Researcher: The target is the bacterial ribosome-associated translation inhibitor RaiA: MKTDIRGVKKLISPAIREHAKRRIHFALGRFEDRILSLTLRLSDPNGPRGGKDKCCKIEAKLRGPSALFVEETGADLYAAIDLAVERLGHAIRRHVEKRKDVPRRAQPVFGWANLRE

The starting nanobody, numbered sequentially like the target: DVQLVESGGGLVQAGGSLRLSCAASGFTFSNYAMYWGRQAPGKGREWVSGISKGSSYTAYASSVKGRFTISRDNAKNTLYLQMNNLKPEDTALYYCVKSPTSVSLVSNYFDPDDYWGQGTQVTVSS

Modeller: Every structure and binding verdict here is a computed prediction, not a measurement.

Researcher: How would you classify the variant with serine 56 to phenylalanine and alanine 59 to glycine, both in CDR2?

Modeller: Affinity-reducing, as predicted. Phe56 lies against target Lys57 and Glu71 but cannot make serine's hydrogen bond to Glu71. Gly59 gives up alanine's contact with target Trp112, and framework contacts fade too. The starting design remains the running best.

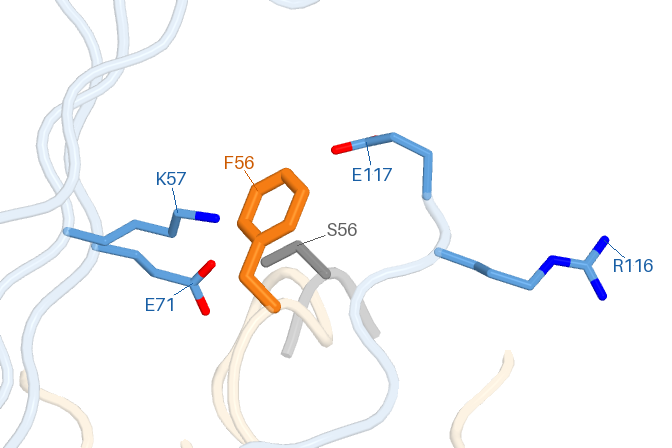
Serine 56 to phenylalanine near target Lys57 and Glu71, with the old side chain gray, the new orange and target residues blue. Each close-up shows one of several predicted models, with close polar atoms joined by dashes; the description keeps to bonds found in a majority of the models.

Researcher: Would you keep or drop asparagine 108 to methionine with tyrosine 109 to serine, in CDR3?

Modeller: Either way; predicted binding hardly moves, so neither is adopted. Asn108's hydrogen bonds to target Ala67 go, as does Tyr109's packing against Leu68 and His95. The nanobody shifts, and new CDR2 contacts may compensate.

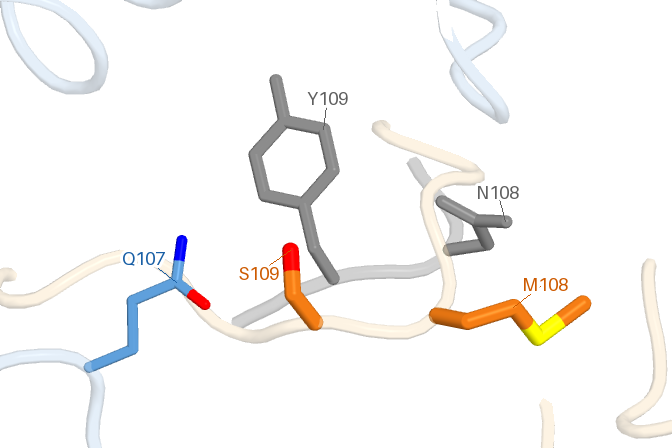
Asparagine 108 to methionine and tyrosine 109 to serine near target Gln107, with the old binder laid onto the new pose.

Researcher: How do serine 55 to threonine and serine 56 to lysine affect the favourability of binding?

Modeller: It falls sharply in the prediction, and the variant cannot be placed reliably. Ser55 has no steady contact to lose, so losing Ser56's hydrogen bond to target Glu71 is a plausible but unproven cause.

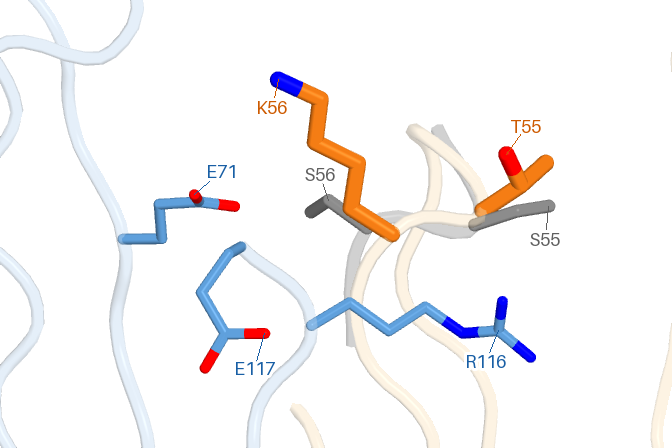
Serine 55 to threonine and serine 56 to lysine near target Glu71, laid onto the earlier pose.

Researcher: Would tyrosine 57 to leucine, in CDR2, with serine 107 to tyrosine, in CDR3, be expected to raise or lower binding?

Modeller: Lower it, most likely. Tyr57 rests against target Phe69 and Trp112, while Ser107 only grazes Ala67 and Leu68. With no trustworthy pose for the variant, the cause stays unclear.

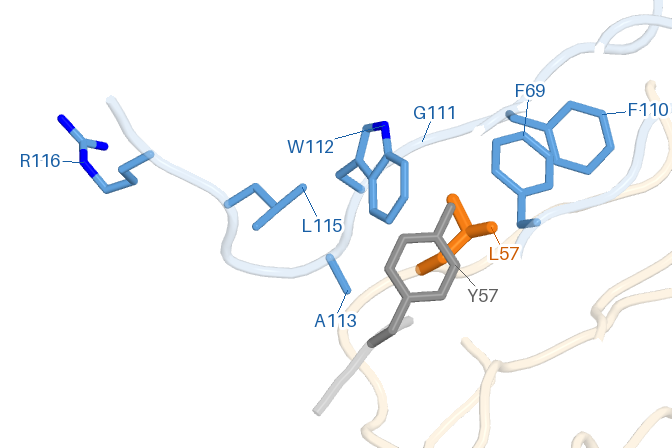
Tyrosine 57 to leucine near target Phe69 and Trp112.

Researcher: How would you classify threonine 58 to isoleucine, in CDR2, with asparagine 108 to aspartate?

Modeller: Predicted to enhance affinity, making this the running best. Ile58, like threonine, scarcely reaches the target. Asp108 trades hydrogen bonds to target Ala67 for contact with target Pro108 and Phe110. The pose shifts, bringing the nanobody's Ser52, Tyr57 and Tyr109 against Phe69, Glu59 and Arg99 respectively. That repositioning may explain the gain.

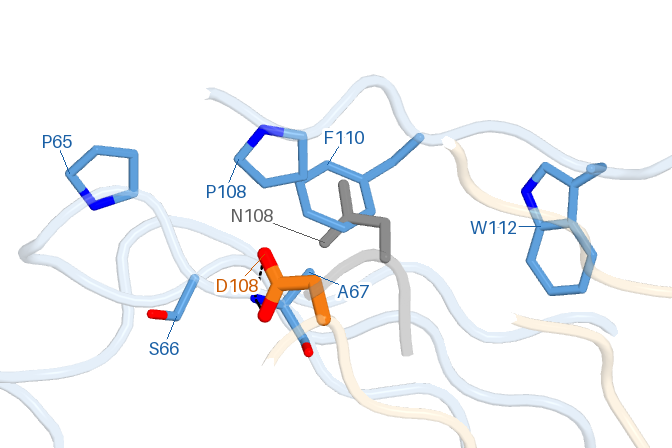
Asparagine 108 to aspartate near target Ala67, Pro108 and Phe110.

Researcher: Keep or drop valine 106 to isoleucine with aspartate 108 back to asparagine?

Modeller: Drop it; modelled binding suffers. Ile106 gains packing and a backbone hydrogen bond with target Phe69, and Asn108 recovers its bonds to Ala67, but the nanobody's Tyr109 leaves Arg99. Added hydrogen bonds need not mean a better design.

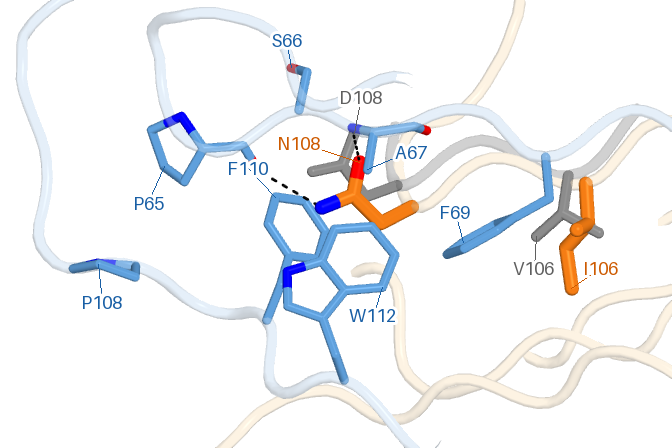
Valine 106 to isoleucine and aspartate 108 to asparagine near target Ala67 and Phe69.

Researcher: What do serine 107 to tyrosine and tyrosine 109 to histidine do to favourability?

Modeller: It is predicted to go down. Tyr107 finds target Ser66, where serine had no steady contact. However, the shorter His109 only brushes the target's helix, losing tyrosine's hydrogen bond to His95 and its packing against His95 and Arg99.

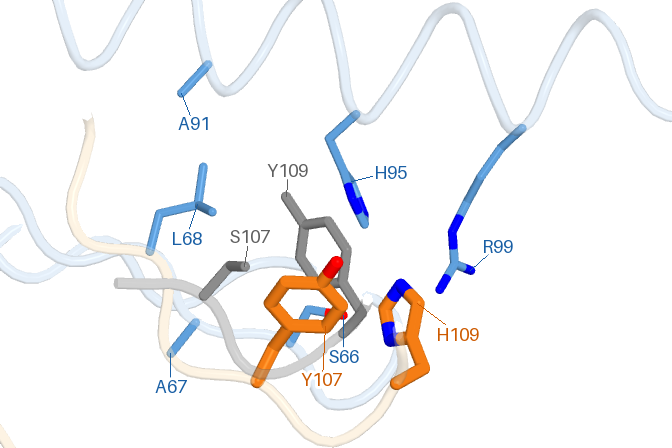
Serine 107 to tyrosine and tyrosine 109 to histidine near target Ser66, His95 and Arg99.

Researcher: Should serine 104 to threonine with valine 106 to proline, in CDR3, raise or lower binding?

Modeller: Lower it greatly, the prediction says. Both touch more than before: Thr104 bonds to target Phe69's backbone, and Pro106 meets Leu68 and His95. But the nanobody's Tyr57 loses its hydrogen bond to Glu59. Proline, rigid and lacking a backbone NH, may suit this stretch beside a target strand poorly.

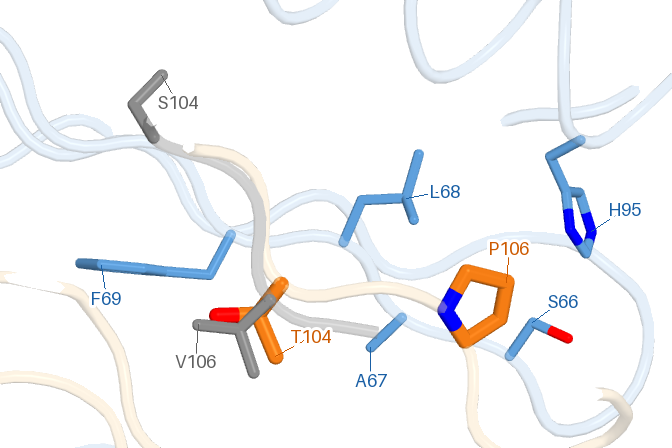
Serine 104 to threonine and valine 106 to proline near target Leu68, Phe69 and His95, with the old binder laid onto the new pose.

Researcher: How would you classify serine 52 to alanine, in CDR2, with serine 102 to glycine, in CDR3?

Modeller: Affinity-reducing, by computation. Ala52 retains the contact with target Phe69, while Gly102 loses only a glancing one with Arg87. The nanobody's Leu105 comes off Leu68, perhaps because glycine loosens the loop.

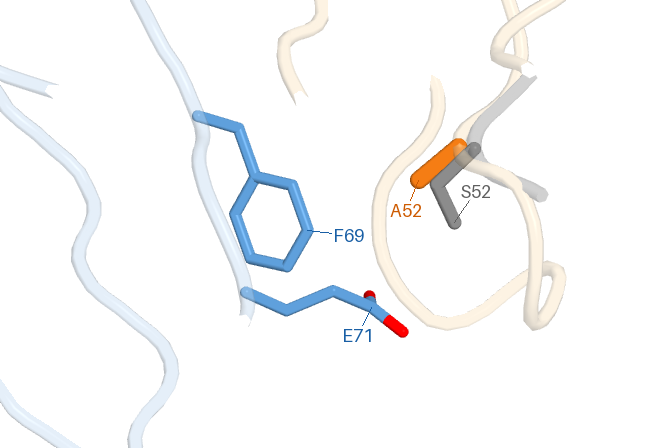
Serine 52 to alanine near target Phe69 and Glu71.

Researcher: Keep or drop lysine 53 to isoleucine with tyrosine 57 to phenylalanine, in CDR2?

Modeller: Either way; predicted binding is similar, and the running best stands. Ile53 sits closer against target Glu71. Phe57 lacks the hydroxyl that bonded to Glu59, but stays on Phe69 and adds a backbone bond to Asn114, possibly an even trade.

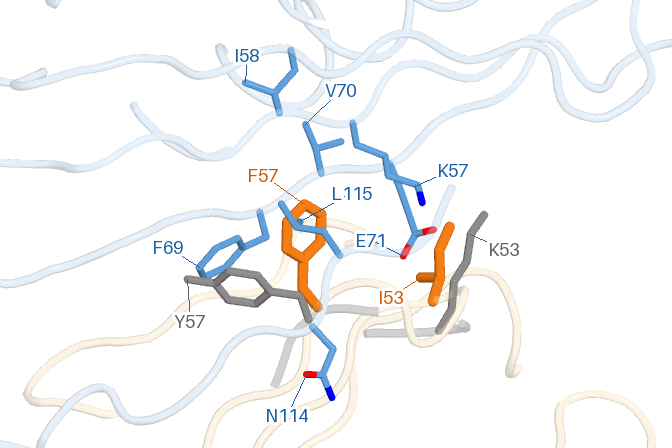
Lysine 53 to isoleucine and tyrosine 57 to phenylalanine near target Phe69, Glu71 and Asn114.

Researcher: How is favourability affected by tyrosine 57 to lysine with aspartate 113 to lysine, in CDR3?

Modeller: The computed value drops steeply. Lys57 forms a salt bridge with target Glu59 and still touches Phe69. Reversing the charge at 113, though, removes the salt bridges to target Arg94 and Lys98, which probably repel a lysine.

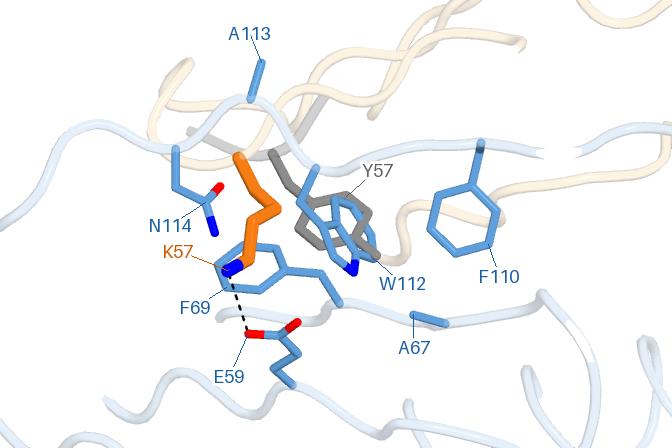
Tyrosine 57 to lysine near target Glu59, Phe69 and Trp112.

Researcher: Would threonine 101 to asparagine with serine 104 to leucine, in CDR3, raise or lower binding?

Modeller: It is expected to raise it greatly, and this becomes the running best. Both old residues barely reached the target. Now Asn101 meets target Ala91, and Leu104 covers Phe69's ring while bonding to its backbone. Thr104 made that bond too, so leucine's hydrophobic bulk may matter more, although neither mutation is isolated. The pose also shifts, letting the backbone of the nanobody's Ser55 and Ser56 bond to Glu71.

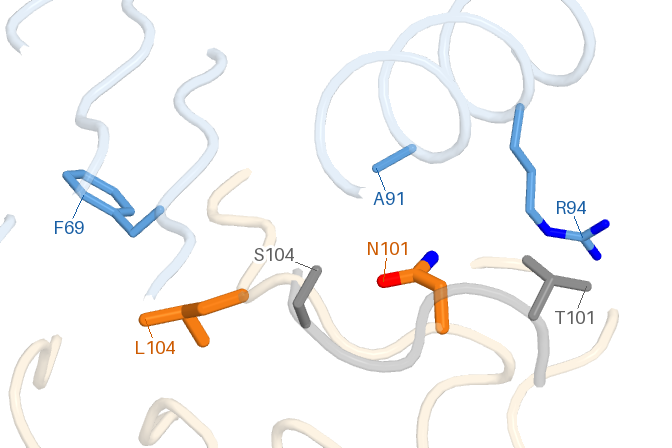
Threonine 101 to asparagine and serine 104 to leucine near target Phe69, Ala91 and Arg94, with the old binder laid onto the new pose.

Researcher: How would you classify tyrosine 57 to lysine with leucine 105 to tyrosine?

Modeller: Neutral in the prediction, so it is not carried forward. The nanobody's Lys57 again pairs with Glu59. Tyr105 preserves leucine's packing against target Leu68 and His95 and adds a hydrogen bond to His95, but CDR2 loses some hold on Glu71 as the pose moves. Tolerance of lysine here suggests position 113 drove the earlier fall.

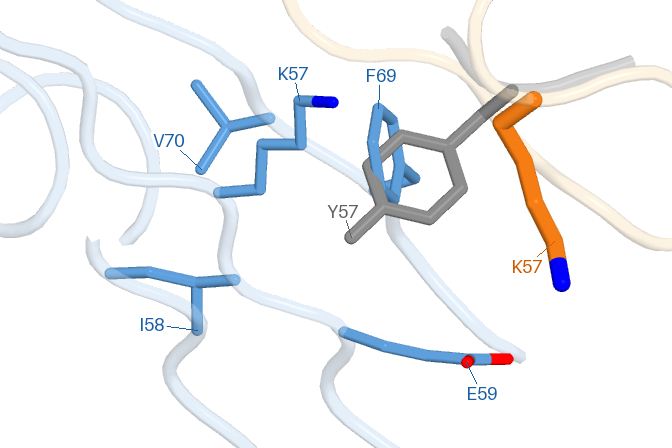
Tyrosine 57 to lysine near target Glu59 and Phe69.

Researcher: Keep or drop tyrosine 57 to methionine with aspartate 113 to tyrosine?

Modeller: Drop it; predicted binding weakens. Met57 stays on target Phe69, though CDR2 contacts with Glu71 thin out. Tyr113 still touches target Arg94 but cannot form salt bridges with it or Lys98, again pointing to the negative charge.

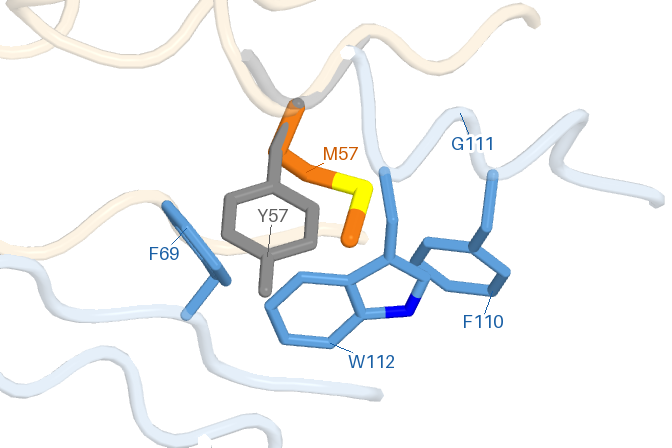
Tyrosine 57 to methionine near target Phe69 and Trp112, with the old binder laid onto the new pose.

Researcher: What do lysine 53 to tyrosine and serine 107 to methionine do to favourability?

Modeller: It goes down markedly in the model. Tyr53 replaces a salt bridge to target Glu72 with hydrogen bonds to Glu71, Glu72 and Arg87. Met107 abandons serine's hydrogen bond to Ser66 and settles against His95, apparently displacing the nanobody's Tyr109.

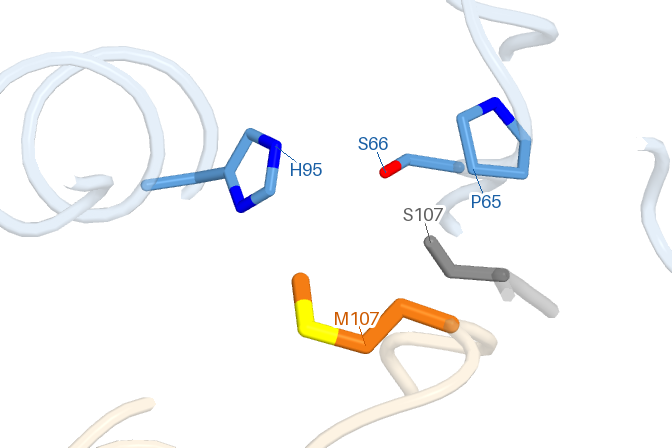
Serine 107 to methionine near target Ser66 and His95.

Researcher: Which design is best overall?

Modeller: The one carrying Ile58, Asn101, Leu104 and Asp108, with a confidently modelled interface and far better predicted binding than the start: DVQLVESGGGLVQAGGSLRLSCAASGFTFSNYAMYWGRQAPGKGREWVSGISKGSSYIAYASSVKGRFTISRDNAKNTLYLQMNNLKPEDTALYYCVKSPNSVLLVSDYFDPDDYWGQGTQVTVSS

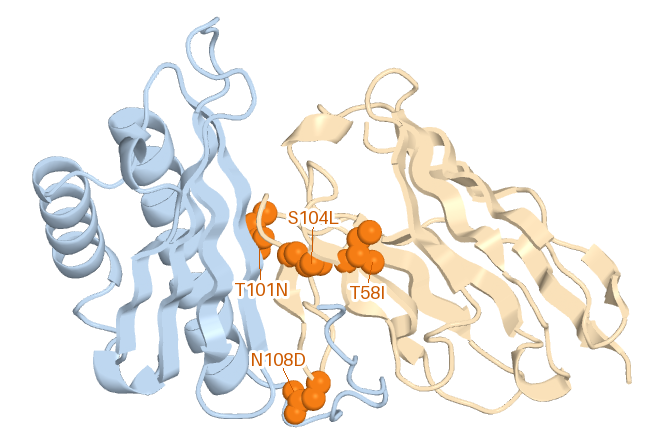
The final complex, with the target pale blue, the binder pale orange and side chains differing from the start as orange spheres.

Researcher: What does this target want from a binder?

Modeller: The predictions favor CDR3 running along the target's strand, with backbone bonds from binder positions 104 and 106 to Phe69 and Ala67, and hydrophobic side chains at 103 to 106 covering Leu68, Phe69 and Val70. Opposite the helix, they favor aspartates at 108, 111 and 113 for target Arg99, Arg94 and Lys98, and Tyr109 against His95. In CDR2, small polar residues at 52, 55 and 56 suit target Glu71, and Lys53 complements Glu72. Position 57 appears to accept tyrosine, phenylalanine or lysine against Phe69.

Since all mutations come in pairs, individual effects remain inferences, but the predictions discourage bulk at binder positions 56 and 107, proline at 106, and losing the negative charge at 113.